Side-chain choices for a minibinder against a MarR family regulator

How does a small helical protein grip a surface where charged and polar groups far outnumber the nonpolar ones? Water already suits such groups, so a binder that covers them must offer something in return. That is the problem at this site on a MarR family DNA-binding transcriptional regulator from Eubacteriales.

Target sequence: MAYKILGKYLSDLNRDFIKHIDIKLQEYQLTLNMWRCMMSIQKNKECNLKDIAELLGVDRAIITRNIKKLESLNYISKEKASNDNRFFDLCVTEEGLSILNSINEYQYKWYEKVTKDFNKQESEDLINLLQKLCNNI

Starting binder, 87 residues: SEEIDRKLAEILQELRDLIIESIRSLNRQITKLFALVEEAEANGGDPESLRAVESQYNLVLQIAEMAKQRIERIIRRYLAALREKNQ

Computed backbone of the complex, before any changes:
């Protein structure tokens, strides 16, 4: 019983989250995969295309297409590697950082919506319990 | 050699340009931050206005961290070029 209910709730929450966030992503010409690439580049210092593909567990050809699109939009850029200027690292641009910040605000609105009846302790418990679940995967 | 000296000078020029760009960028975002603070004060500190201030403050911090990382990368490139010049 509980295992089926948990699966249903996770599915419903994810569907609603994706529906919500996709509105904002479309405003910036982003797909979900492109957004994940940007976040991975922002989080990981001195990363290249291979590093991103490994981090996301996605084929390099898919990452290459996402990176080219992101570059054309000026959301990311290539910077010369620190010890060998024959190679490039990926960086999020100032425009890209502003867009990620705007998306984070929109993501917060979704969080606010789904937790509107929570007190502070319930909000903390939710995150702690979800972290426990994620640590087992 | 003369080519390595030219490379060193180019890297230093990149550093100067980056610092100037970073200062201008941060000034723009800090100006927006103060505008949001004024708006929040006018609205009596409502939750939406305060969240906008926090969001803009976090963006300022992210841009500062990006600038720091880019400066560090350029400095490492300069040191690598110096090692090449010294063999």
């Amino acid at each position: 019983m509980a295992y089926k209910i948990l699966g249903k709730y996770l599915s419903d929450l994810n569907r609603d989250f994706i529906k919500h966030i996709d509105i904002k992503l479309q405003e910036y010409q982003l797909t979900l995969n492109m957004w994940r690439c940007m976040m991975s580049i922002q989080k990981n210092k001195e990363c290249n295309l291979k590093d991103i593909a490994e981090l996301l567990g996605v084929d390099r050809a898919i990452i290459t297409r996402n990176i080219k699109k992101l570059e054309s939009l000026n959301y990311i850029s290539k910077e010369k590697a620190s010890n060998d200027n024959r190679f490039f690292d990926l960086c999020v641009t100032e425009e890209g950082l502003s867009i990620l910040n705007s998306i984070n605000e929109y993501q917060y609105k979704w969080y606010e919506k789904v937790t509107k009846d929570f007190n502070k302790q319930e909000s903390e418990d939710l995150i702690n319990l979800l972290q426990k679940l994620c640590n087992n995967i | 050699s003369e080519e390595i000296d030219r490379k060193l000078a180019e890297i230093l020029q990149e550093l100067r340009d980056l610092i100037i760009e970073s200062i201008r960028s941060l000034n723009r975002q800090i100006t927006k931050l103060f505008a949001l603070v004024e708006e929040a004060e006018a609205n009596g500190g409502d939750p939406e206005s305060l969240r906008a201030v926090e969001s803009q403050y976090n963006l300022v911090l992210q841009i500062a961290e990006m600038a720091k990382q880019r400066i560090e990368r350029i400095i490492r490139r300069y040191l690598a070029a110096l090692r090449e010049k010294n063999q």

Every structure and binding outcome described here is computed, not measured. Each mutant is made from the working design, meaning the best so far, and compared with it. Mutations are always in the binder.

1. Q: What does R83Y, near the end of the binder's second helix, do? A: Predicted binding stays about the same, and the mutation is not kept. Neither arginine nor tyrosine makes lasting contact with the target. Binder R77 gains a hydrogen bond to target N85, with no evident benefit.

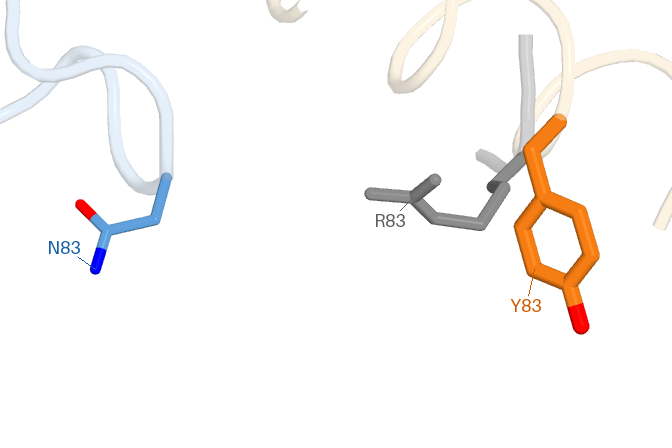
R83Y with target N83, showing the old side chain in gray, the new one in orange and the target in blue. These views use one predicted model apiece and draw its polar contacts as dashes; the text follows the consensus of the predictions, so the two can differ.

2. Q: How does E14Y, in the first helix, fare? A: It is expected to bind about as well, so E14 stays. The glutamate only grazes target K80, which suggests there is little to lose. The tyrosine cannot be placed reliably.

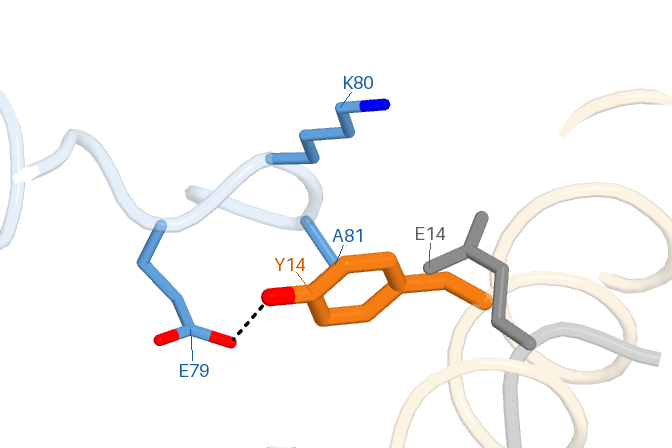
E14Y with target E79, K80 and A81.

3. Q: What about E14D, which keeps the charge on a shorter side chain? A: Predicted binding is again essentially unchanged, and the working design stands. The aspartate's position is uncertain, but the result fits a minor role for the glutamate's faint contact with target K80.

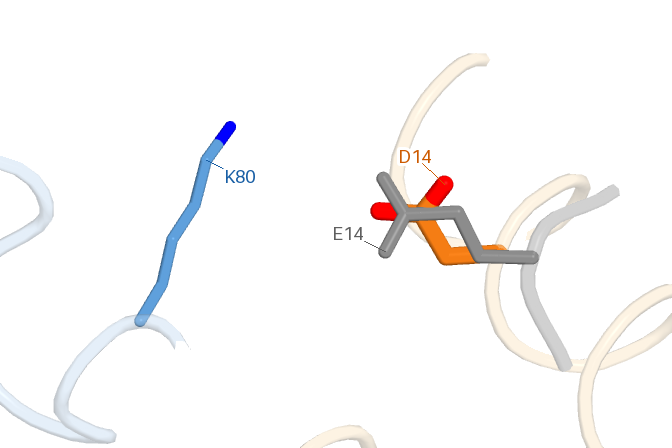
E14D with target K80.

4. Q: What follows from Q69S, in the second helix? A: The mutant is predicted to bind much as before and is not adopted. Glutamine rests against target K45, whereas serine has no steady partner. Binder R73 trades packing on target E79 for hydrogen bonds to the backbone of E79 and K80, which may offset the loss.

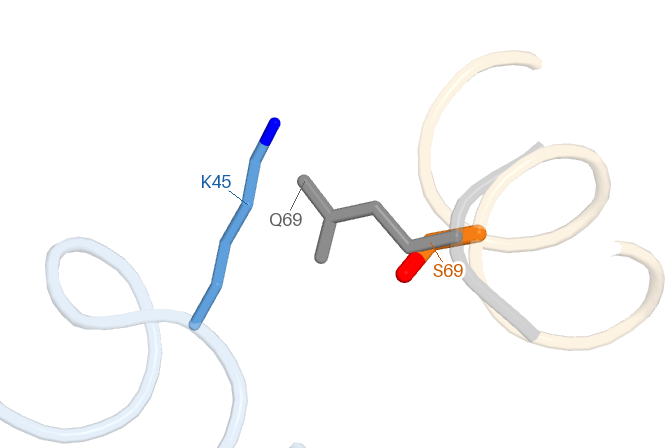
Q69S with target K45.

5. Q: How does R51F, in the second helix, compare? A: No real change in binding is predicted, and R51 stays. Arginine forms a salt bridge with target E105 and lies against Y108. Phenylalanine cannot form that bridge, but its placement is unclear, so the contacts do not explain why it is tolerated.

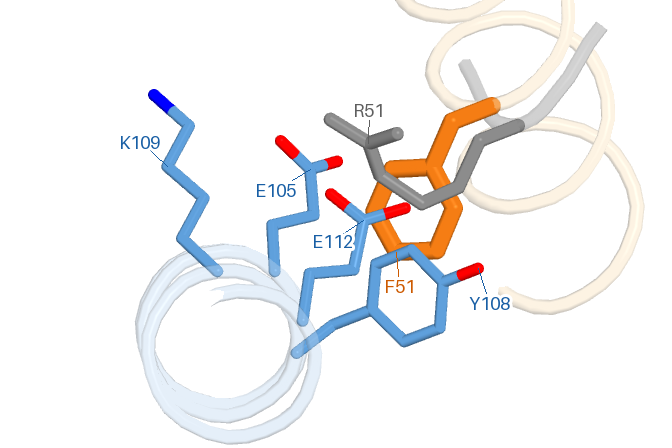
R51F with target E105, Y108, K109 and E112.

6. Q: What happens with L59S, further along that helix? A: It is predicted to weaken binding and is dropped. Leucine sits against L97, S98 and N101 on a target helix. The mutant's arrangement is uncertain, but a small polar serine probably cannot replace that nonpolar cover.

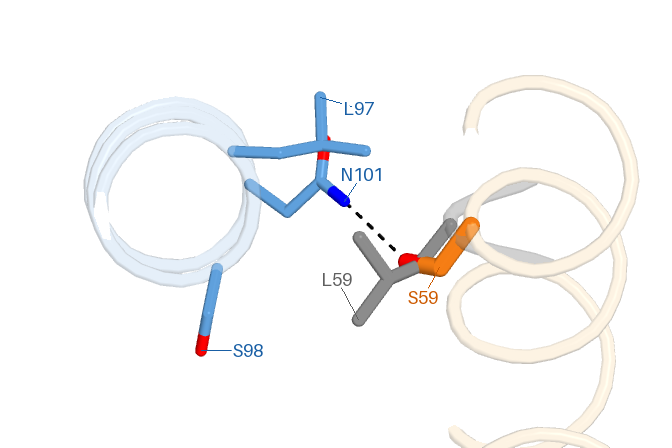
L59S with target L97, S98 and N101.

7. Q: What is the effect of R83M? A: Expected binding holds level, and R83 remains. Like arginine, methionine finds no consistent partner on the target. Elsewhere, binder R51 loses its salt bridge to target E105 and binder R73 its packing on target E79, at no apparent cost.

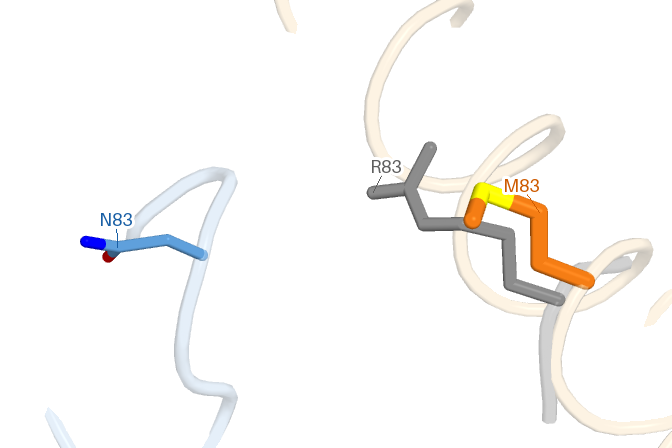
R83M with target N83.

8. Q: How does I63N, in the second helix, turn out? A: This mutant is expected to be a weaker binder, so I63 is retained. Isoleucine leans on target E94, whose side chain has a nonpolar stem beneath its charge. Asparagine may suit that surface less well, though its contacts cannot be read with confidence.

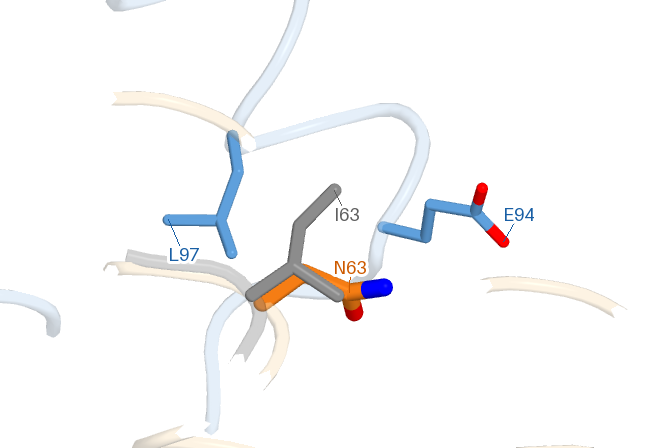
I63N with target E94 and L97.

9. Q: What does L59K do? A: The mutant is predicted to bind worse and is set aside. No dependable arrangement emerges for lysine. It would bring a charge to where leucine covers target L97, S98 and N101, none of which offers an opposite charge, and that is a plausible cost.

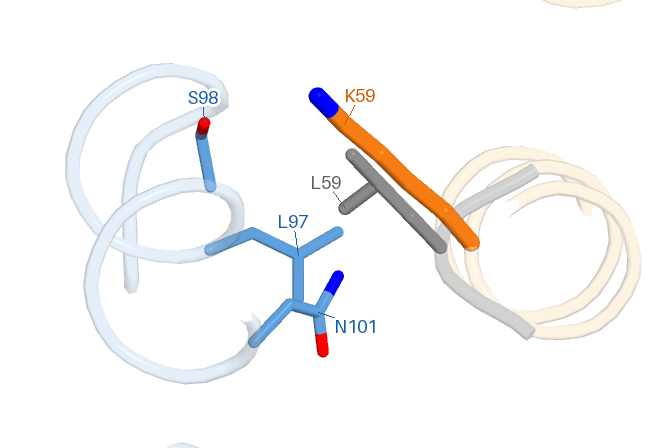
L59K with target L97, S98 and N101.

10. Q: What comes of S25A, in the first helix? A: It is predicted to strengthen binding and joins the working design. Serine's hydrogen bond to target E94 gives way to simple packing by alanine. Binder M66 and R70 gain contact with target C91, while binder I63 and M66 lose contact with E94. The hydrogen bond may have barely repaid the cost of taking the hydroxyl out of water, and its removal seems to let the interface resettle.

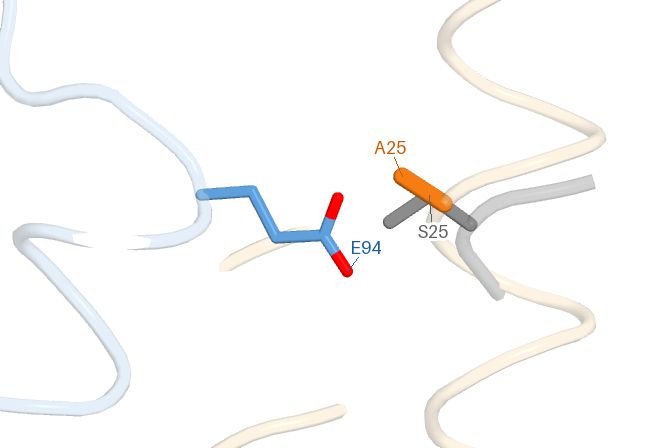
S25A with target E94.

11. Q: How does R76S, late in the second helix, compare? A: Weaker binding is predicted, so R76 stays. Arginine forms a salt bridge with target E46 and rests on S82, both in loops. Serine merely brushes S82, so the lost reach and charge probably account for the result.

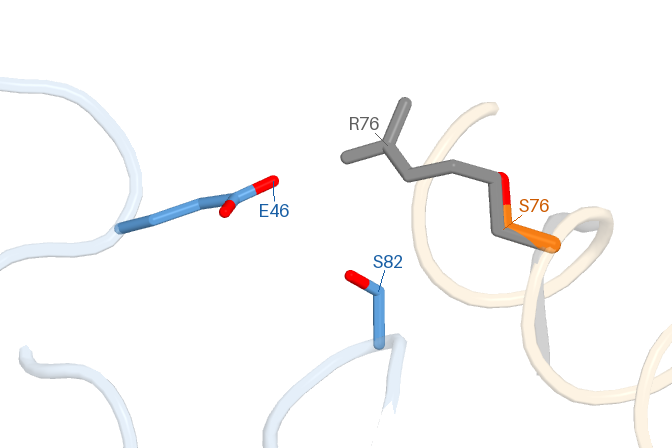
R76S with target E46 and S82.

12. Q: What happens with A25T? A: The mutant is predicted to bind worse, and alanine is kept. Alanine fits against target E94, while threonine's placement is unresolved. Since both serine and threonine trail alanine, this position appears to prefer a small side chain without a hydroxyl.

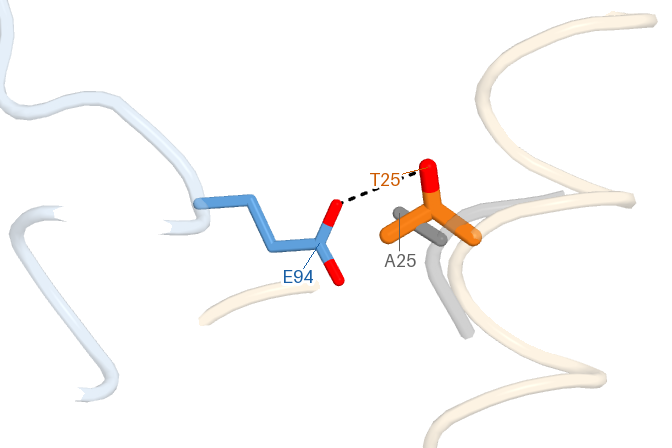
A25T with target E94.

13. Q: What does E14Y do now that the binder carries A25? A: It leaves predicted binding about where it was and is not carried forward. In place of glutamate's glancing contact with target K80, tyrosine hydrogen-bonds to E79 and lies across E79, K80 and A81. Binder R51 switches its salt bridge from target E105 to E112, binder R73 shifts its packing from target S82 to E46, and binder M66 leaves target C91. New contacts at one position need not add up to an overall gain.

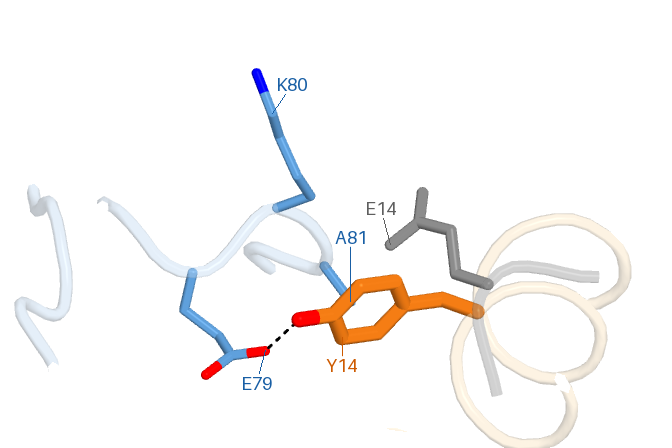
E14Y with target E79, K80 and A81.

14. Q: How does Q29R, in the first helix, fare? A: It is predicted to weaken binding, so Q29 remains. Glutamine hydrogen-bonds to target E94. Arginine could pair with that acid in principle, but the model gives no trustworthy geometry. It may be too long, or redundant where binder R28 already supplies a positive charge to E94.

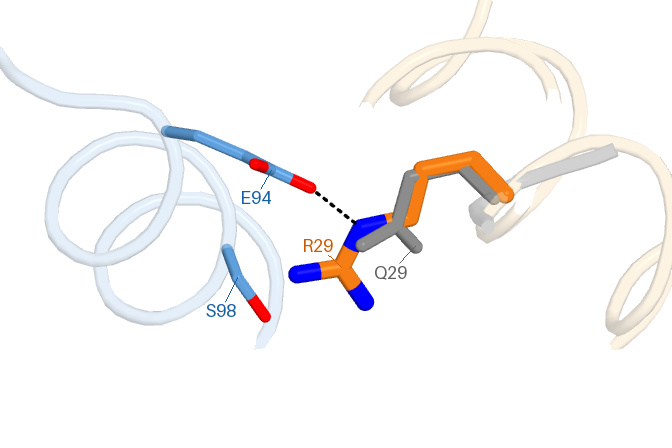
Q29R with target E94 and S98.

15. Q: What is the effect of Q62M, in the second helix? A: This mutant is expected to be a stronger binder and becomes the working design. Glutamine hydrogen-bonds to target Q42, whereas methionine settles against target L97 and N101. Its flexible nonpolar side chain probably extends the patch that binder L59 already covers.

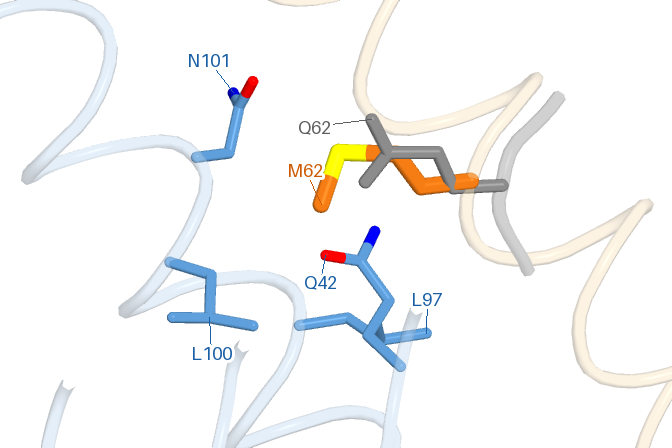
Q62M with target Q42, L97, L100 and N101.

16. Q: What does L59K do with A25 and M62 in place? A: The mutant is predicted to bind far worse, and leucine stays. Leucine still covers target L97, S98 and N101, and lysine again cannot be located with confidence. With binder M62 alongside, the patch is more nonpolar and may be even less hospitable to a charge.

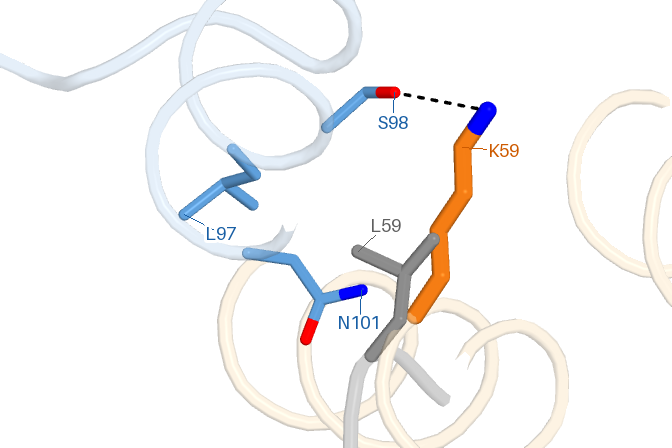
L59K with target L97, S98 and N101.

17. Q: What follows from the charge reversal R51E? A: Binding is predicted to weaken, so R51 is retained. Arginine's salt bridge to target E105 and its contact with Y108 disappear. Glutamate pairs with target K109 but also sits near the negative E112. Because neutral phenylalanine is tolerated in an earlier design, repulsion or lost packing is a likelier cause than the missing positive charge alone.

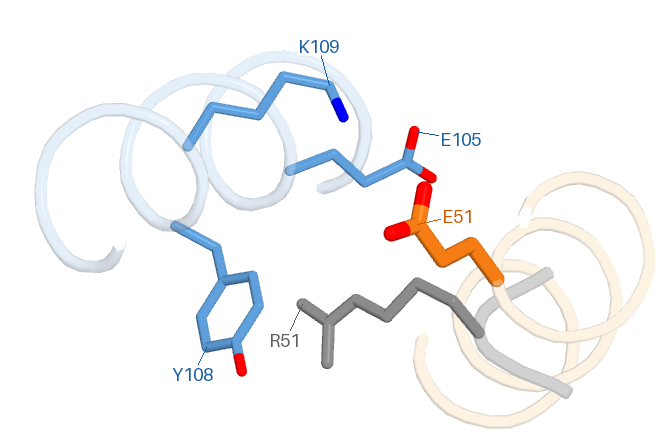
R51E with target E105, Y108 and K109.

18. Q: How does Q69R turn out? A: It is predicted to strengthen binding greatly and is kept. Glutamine simply rests on target K45. Arginine lies against K43 and K45 and hydrogen-bonds to the backbone of I41, Q42, K43 and N44, where a target helix ends in a loop. Such helix ends expose carbonyl oxygens, which probably suit arginine's positive, hydrogen-donating tip. Binder K7 also gains contact with target N83, binder M66 meets target V92, and binder R73 bonds to the backbone of target L90 while leaving S82.

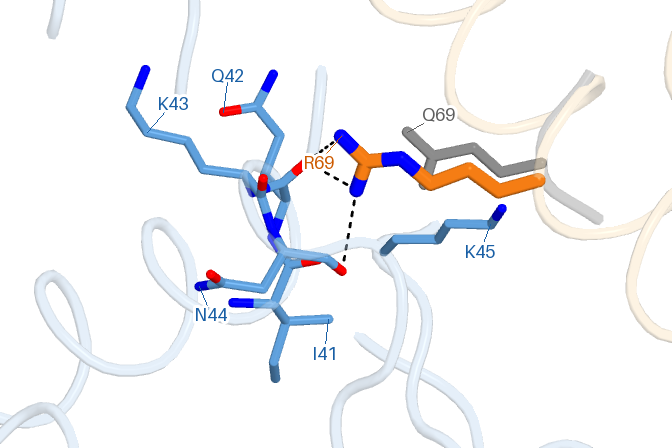
Q69R with target I41, Q42, K43, N44 and K45.

The best design overall is S25A+Q62M+Q69R, which is predicted to bind far better than the start and has a confidently modelled interface.

Final sequence: SEEIDRKLAEILQELRDLIIESIRALNRQITKLFALVEEAEANGGDPESLRAVESQYNLVLMIAEMAKRRIERIIRRYLAALREKNQ

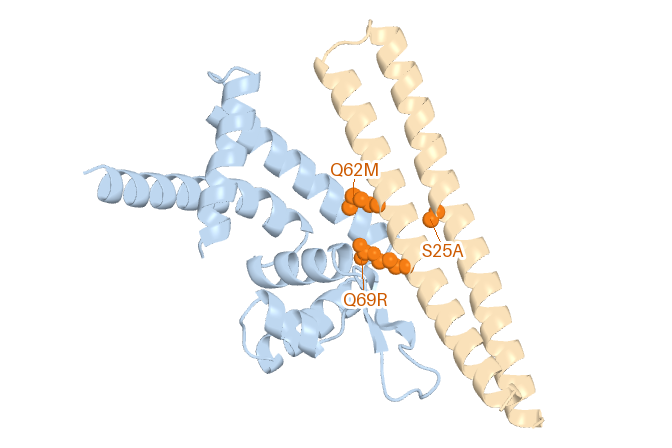
The whole final complex, with the target in pale blue, the binder in pale orange and the side chains that differ from the start as orange spheres.

What does this target want from a binder? The predictions favor a nonpolar center, with binder L59, M62, I63 and M66 gathered around target L97. Beside it, they favor arginine at binder position 69, reaching the target backbone from I41 to N44. Around target E94, the preferred binder arrangement is a small alanine at 25, a salt bridge from R28 and a hydrogen bond from Q29.

Polar side chains complete the modelled interface. Binder S55 hydrogen-bonds to target N101 and E105, binder R70 pairs with target E79, and binder R73 with E79 and D89, although no mutant tests these positions. Arginine is favored over serine at binder position 76, but in the final model it lacks the bridge to target E46 and sits near the like-charged K45, so its role there is uncertain. Binder positions 14 and 83 appear indifferent to the substitutions tried.

The predictions argue against serine or lysine at binder position 59, asparagine at 63, a hydroxyl-bearing side chain at 25, arginine at 29 and glutamate at 51. Overall, they favor keeping the center nonpolar and placing charges around it, where they can reach a suitable partner.